# A minibinder for a RidA family protein from Nonomuraea

Target, the Nonomuraea RidA family protein: MTITRLNPDELHKTPGYSHITVVEAGRTAFLAGQCPLDVTGALVGEGDQDAQVDQVVANALTALAAVNARPEQVVRSVIYVVSQDRAALGGVWQRLLDSPLAAAFTTASTLLGVTQLGFTGQLVELDLTAALGD

Starting binder, 92 residues: SKSKLYNTVLKAAEGSGENRPAFTVVLYYLKYAIKQVKKGNEEKARSALRAFLRNHKQLLEKFKEEGFDYKSPDEAAEAMLEAAKEVAKEEQ

Computed backbone of the complex, before any changes:
Amino acid sequence: MTITRLNPDELHKTPGYSHITVVEAGRTAFLAGQCPLDVTGALVGEGDQDAQVDQVVANALTALAAVNARPEQVVRSVIYVVSQDRAALGGVWQRLLDSPLAAAFTTASTLLGVTQLGFTGQLVELDLTAALGD
Amino acid sequence: SKSKLYNTVLKAAEGSGENRPAFTVVLYYLKYAIKQVKKGNEEKARSALRAFLRNHKQLLEKFKEEGFDYKSPDEAAEAMLEAAKEVAKEEQ
Repeated sequence: MTITRLNPDELHKTPGYSHITVVEAGRTAFLAGQCPLDVTGALVGEGDQDAQVDQVVANALTALAAVNARPEQVVRSVIYVVSQDRAALGGVWQRLLDSPLAAAFTTASTLLGVTQLGFTGQLVELDLTAALGD
Repeated sequence: SKSKLYNTVLKAAEGSGENRPAFTVVLYYLKYAIKQVKKGNEEKARSALRAFLRNHKQLLEKFKEEGFDYKSPDEAAEAMLEAAKEVAKEEQ
């Protein structure tokens, strides 16, 4: 399995993600959007964006572990944040880069603000795709 | 490593038992804590481990199955921090 990250000089310098991620043949895991819920389905960190990021990180690591994928095998990430405040989006990005999941954000990534996510009180969601190789 | 906890977590994460996915996540938090301790950020490592274990109390039962009978998430977090500190010292 080969994963190539490309950042052409003709494109801007990123804050950590890659403009392009290319995956050679192999199995691909499409993770469901990871939400800040505990094992019982209860929201962790109501009203607390940082706590919700931390729970989503733990849940994403759990999902990746279930398929024997390391964070560096993530080839696409989409980060949803319930906020109209650009600083809040940057805060989520920085906290992800400072987390045990940090390597997952060196790939092709999209960060956006949204009006709502699916669970009551939910402020953050991660949509990850991982290359499994064999 | 001289850390019994670290070696146990590593073996469980590298094995094929039912608890492998859970201990893989524990291992990632240990590795994160080791990195933070090496940077002189012991309190950041402690805070992350405490938050993680407080929100994943089911892990206490899995630790117990591996011979580590922690009374609380905070006790488990401190044990993980001590393991991280020992491994960090070994890898300098």

The site centred on a target helix carrying Q55, A58, L61, T62 and A65, flanked by N68, P71 and the D98–P100 stretch. The binder met it mainly through helix 2, with help from F52 in helix 3 and H56 in the following loop. Binding was never measured; all structures and outcomes here were computed predictions.

## Helix 2 against target L61 and A65

The first mutant combined Y29F and K31L in helix 2, where Y29 lay against target L61 and P100 and K31 had no lasting contact. It was predicted to be a weaker binder than the starting design, the first incumbent. F29 kept both contacts and added target A58, while L31 stayed clear of the target. The contacts did not explain the loss, which could have come from either mutation.

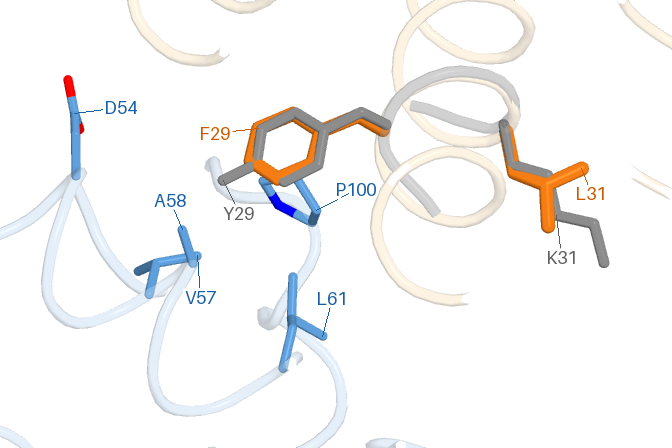
Y29F and K31L with target A58, L61 and P100, showing old side chains in gray, new ones in orange and target residues in blue. Here and below, any dashes link polar atoms that lie close in one sampled model; the text follows the consensus of the predictions, so the two can differ.

V25N replaced a helix 2 valine that rested on target L61 and T62. The mutant lost much of its predicted affinity and could not be placed reliably on the target. A likely reason was the cost of burying a polar amide against a leucine side chain, which offers no hydrogen bonds.

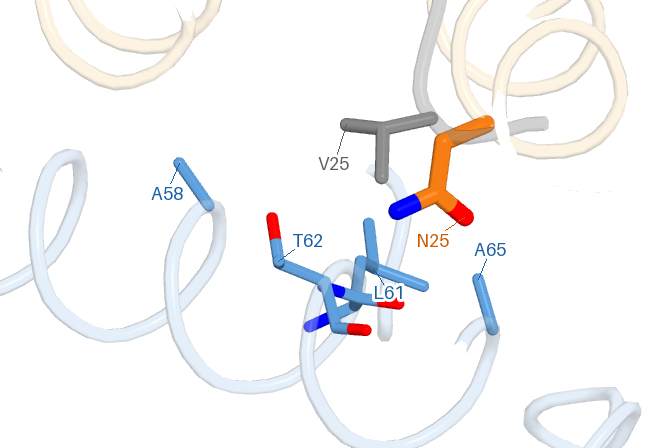
V25N beside target A58, L61, T62 and A65.

Y28V and Y32R changed two tyrosines of helix 2: Y28 touched target L61 and P71, while Y32 covered target S99 and P100 and hydrogen-bonded to the D98 backbone. With both swapped in, the design ended up a far weaker predicted binder, with no dependable pose. Losing two rings plausibly removed too much packing surface, though their separate shares were unknown.

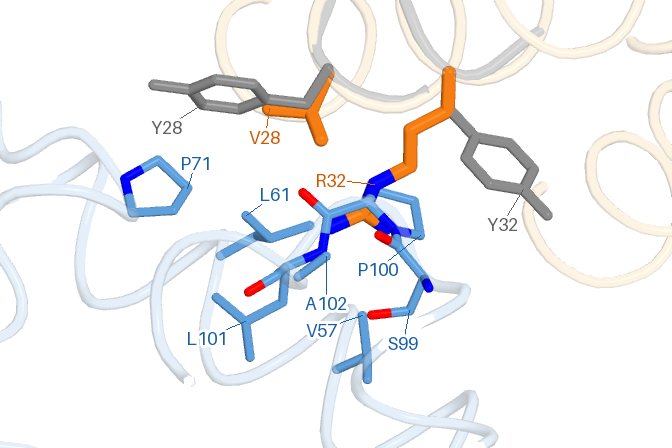
Y28V and Y32R laid onto the earlier design's pose, with target L61, P71, S99 and P100.

Y29R put arginine in place of the ring that met target L61 and P100. This was expected to leave the binder holding far less tightly. No convincing bound arrangement emerged, probably because a charged group suited this nonpolar patch poorly.

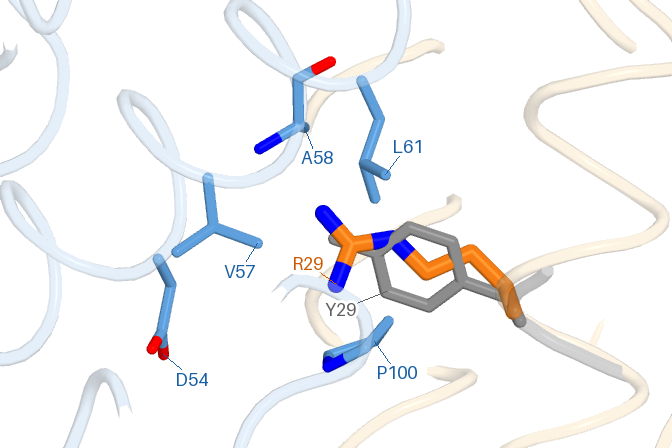
Y29R laid onto the earlier design's pose, with target A58, L61 and P100.

P21T and Y29L altered the helix 2 proline resting on target A65 and the tyrosine on target L61 and P100. As a variant of the incumbent, this was a much weaker binder in the prediction. T21 reached target A65 and A66, but L29 kept only P100. Binder Y28 gained contact with target A65 and a hydrogen bond to the A69 backbone, and binder H56 met target A58. These additions may not have made up for losing the ring on target L61, although neither mutation was isolated.

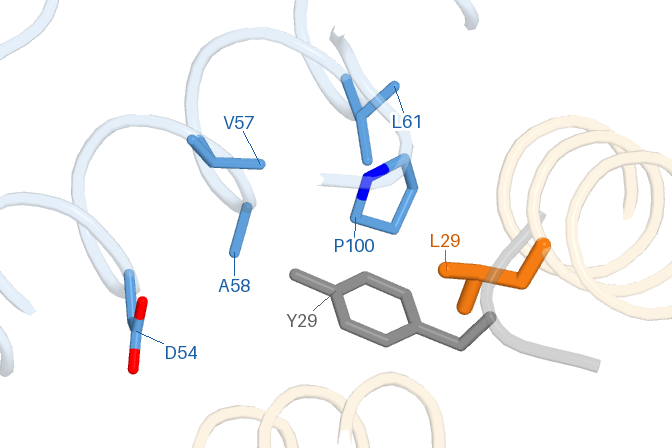
Y29L near target A58, L61 and P100.

P21L alone replaced the proline over target A65. The mutant kept about the same predicted affinity and was not adopted. L21 spread across target T62, A65 and A66, so a wider footprint did not by itself bring a benefit.

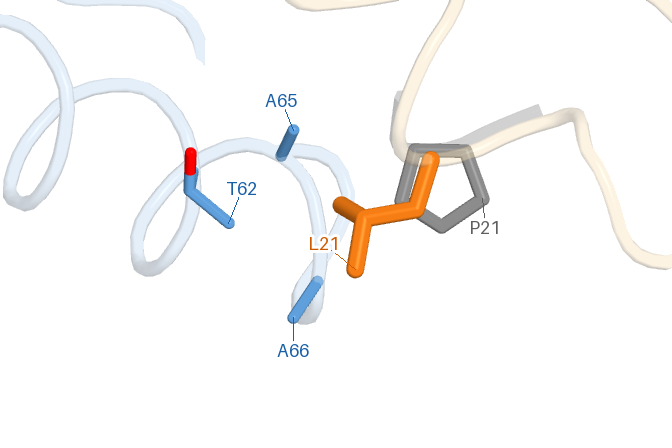
P21L with target T62, A65 and A66.

## The flanks at target D98 and Q55, and the scaffold behind them

Y32W enlarged the ring on target D98–P100, and H56N changed the loop residue hydrogen-bonded to target Q55. With these swaps the design ended up a stronger predicted binder, and it became the incumbent. Both new residues kept their predecessors' contacts. The broader indole may have covered target P100 better while still donating a hydrogen bond, but this mutant could not divide the credit.

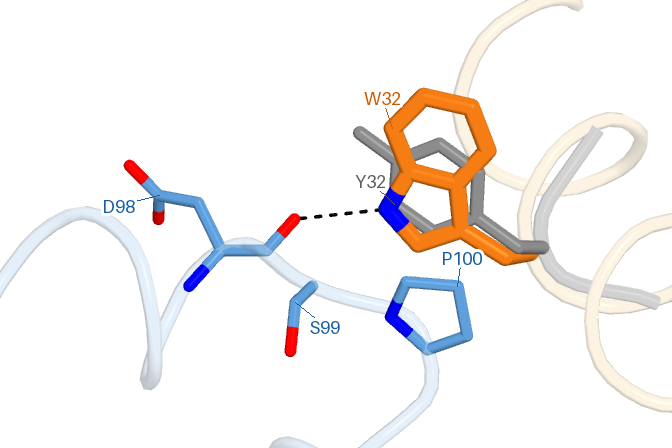
Y32W with target D98, S99 and P100.

N56H returned the partner of target Q55 to histidine while keeping binder W32. The reversion was predicted to loosen binding. H56 still bonded to target Q55; elsewhere, binder K44 gained a salt bridge to target D98 and binder Q58 lost its contact with target V39. Asparagine thus mattered in its own right, perhaps because its smaller side chain let the neighbouring helix 4 settle against the target.

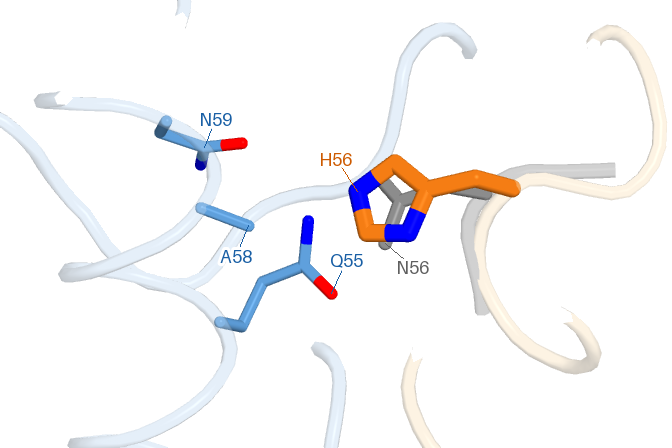
N56H with target Q55, A58 and N59.

Y70F removed the hydroxyl from a binder loop residue with no persistent target contact. The mutant was modelled as about as effective a binder as the incumbent, which stayed. F70 also made no lasting contact, consistent with a position outside the interface.

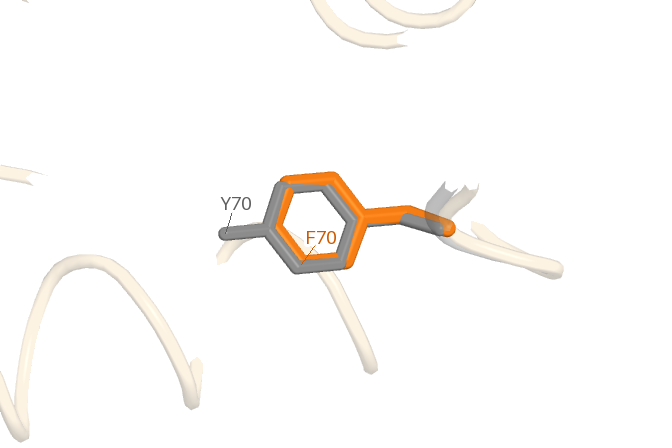
Y70F, with no target residue near enough to draw.

W32Y restored tyrosine over target D98–P100, and K44E reversed the charge of a helix 3 lysine that grazed target D98. The mutant suffered a large loss of predicted affinity. Y32 kept the tryptophan's contacts, while E44 had no stable partner. Repulsion between binder E44 and target D98 was a plausible cause, as was the smaller ring.

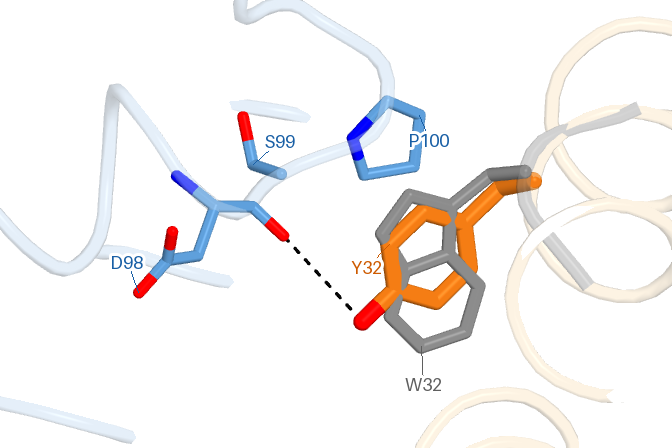
W32Y against target D98, S99 and P100.

## Helices 3 and 4 alongside helix 2

Y29L replaced the ring on target L61 and P100, while F52Y added a hydroxyl to the helix 3 ring on target A58. Together they left a far weaker predicted binder. Y52 stayed on target A58, but L29 again touched only P100. Binder R20 and W32 lost their hydrogen bonds to the target backbone, and binder P21 left target A65. Meanwhile binder K44, A48 and A51 met target D98, P100 and D54, respectively. The pattern suggested a tilt toward helix 3 at the expense of helix 2.

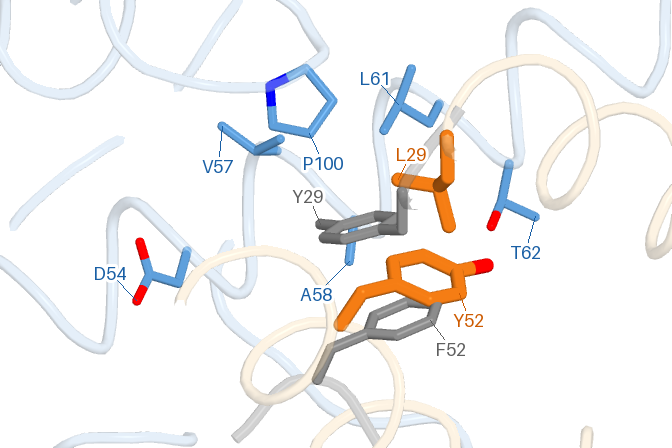
Y29L and F52Y with target D54, A58, L61 and P100.

W32F changed the ring on target D98–P100, and Q58E put a charge on the helix 4 residue touching target V39. The pair was expected to make binding much looser. F32 lay against the same stretch but had no donor for the backbone hydrogen bond. E58 remained on target V39, and binder K44 formed a salt bridge with target D98. The missing hydrogen bond and a carboxylate beside a nonpolar valine could each have contributed.

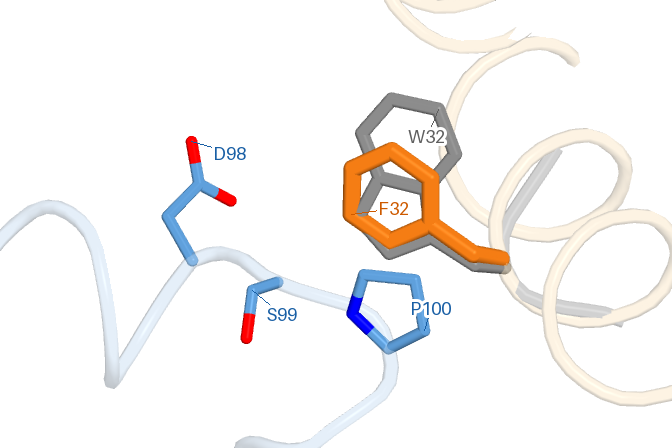
W32F next to target D98, S99 and P100.

Q58Y exchanged the same glutamine on target V39 for an aromatic residue. In the prediction it was roughly as effective a binder as the incumbent, and it was not carried forward. Y58 left target V39 and only brushed T62, suggesting that the V39 contact was not essential.

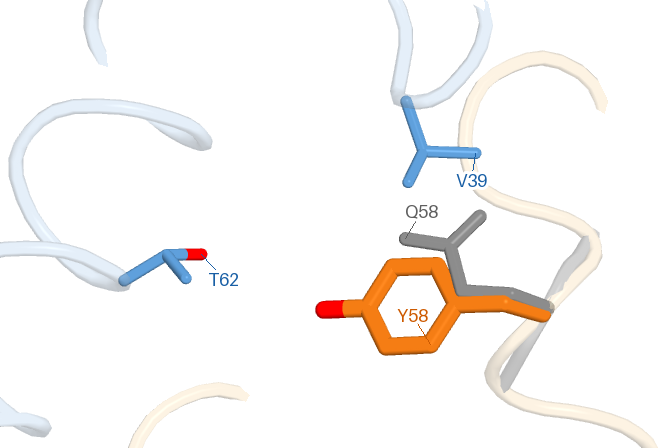
Q58Y with target V39 and T62.

## The two ends of helix 2 and their surroundings

P21V placed valine where proline met target A65. The mutant gained predicted affinity and became the incumbent, retaining W32 and N56. V21 touched both target A65 and A66. Leucine had also replaced the proline and reached A66 without a gain, so the advantage probably lay in how valine's compact shape fitted the two alanines.

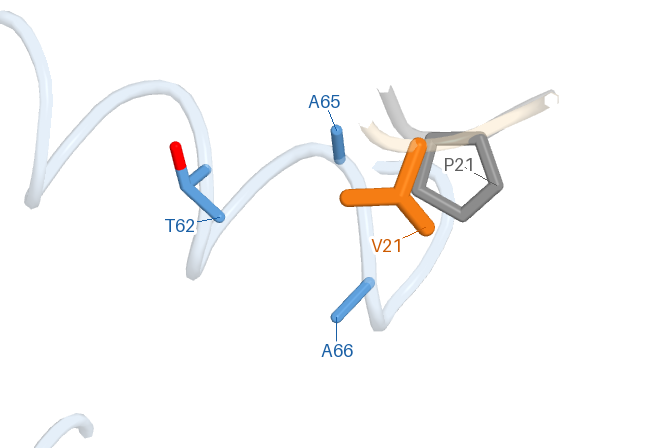
P21V beside target T62, A65 and A66.

S16G, in a binder loop, and L53I, in helix 3, changed residues that had no regular contact with the target. With both swapped in, the design was predicted to bind much like the incumbent, and neither was kept. The new residues also stayed off the target, which likely explained the tolerance.

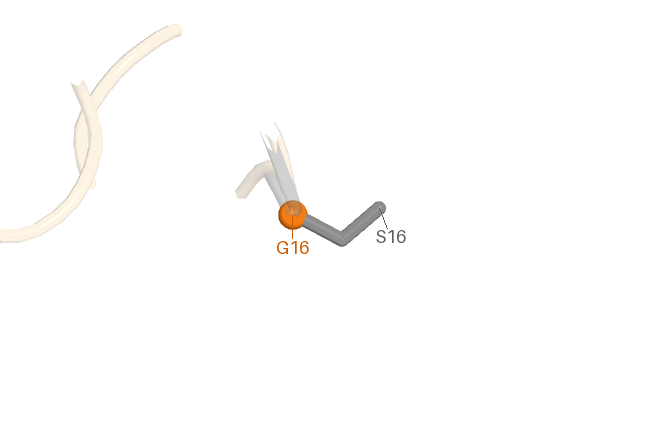
S16G, with no target residue close enough to show.

V21T introduced a hydroxyl at the binder position on target A65 and A66, while W32F replaced the indole on target D98–P100. The mutant was computed to bind less tightly. T21 kept both alanine contacts, and F32 kept the packing but lost the hydrogen bond to target D98. That loss, a polar group against methyl side chains, or both may have been responsible.

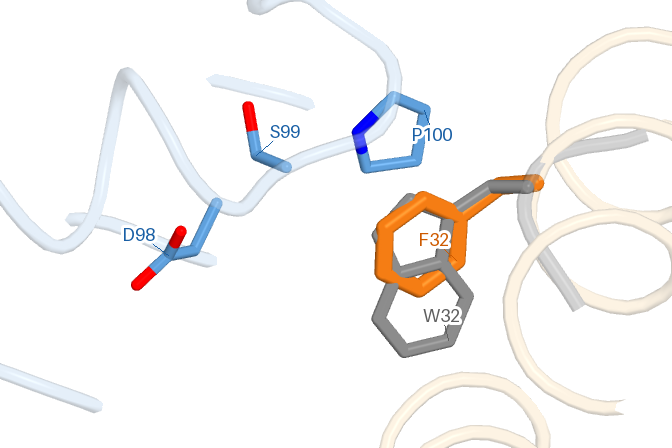
W32F with target D98, S99 and P100.

W32L and F52I put aliphatic side chains in place of the rings on target D98–P100 and A58. This variant of the incumbent was a far weaker predicted binder. L32 retained only target P100, and I52 merely skimmed target D54 and A58. The smaller side chains apparently could not fill the space the rings had occupied.

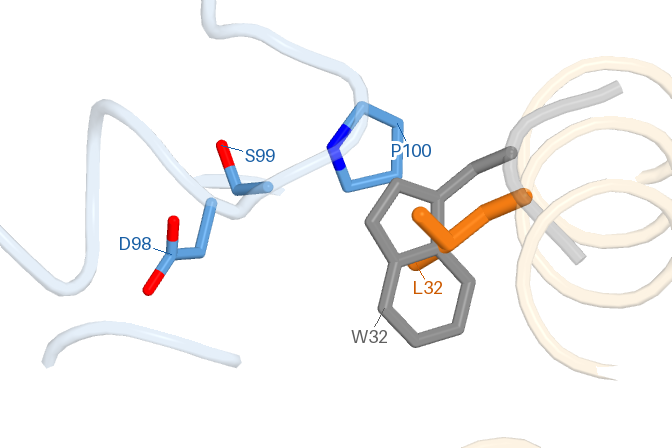
W32L near target D98, S99 and P100.

## The interface as a whole

The best design carried P21V, Y32W and H56N, and was predicted to bind far better than the start.

Final binder: SKSKLYNTVLKAAEGSGENRVAFTVVLYYLKWAIKQVKKGNEEKARSALRAFLRNNKQLLEKFKEEGFDYKSPDEAAEAMLEAAKEVAKEEQ

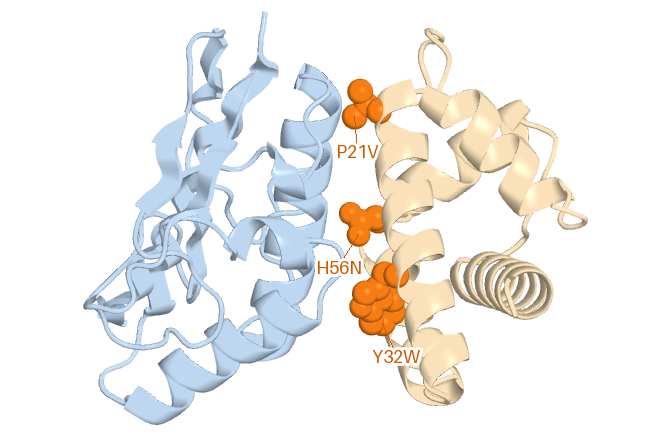
The final complex, with the target pale blue, the binder pale orange and side chains that differ from the start as orange spheres.

The predictions favored a largely nonpolar face on binder helix 2. It had a compact valine at 21 over target A65 and A66, another at 25 over L61 and T62, and tyrosines at 28 and 29 around L61. At binder position 32 they favored tryptophan, which could both cover target P100 and hydrogen-bond to the D98 backbone, although each comparison at 28 and 32 included a second mutation. Binder R20, bonded to target A65 and N68, and binder T24, resting on A65, were never varied.

Around that face, the predictions preferred asparagine to histidine at binder position 56, opposite target Q55. The best design also kept F52 on target A58 and K44 in a salt bridge with target D98, though neither was tested alone. The changes to avoid were asparagine at 25, arginine at 29 and, on the evidence of paired mutations, loss of the interface rings, loss of the donor at 32, and acidic residues at 44 or 58.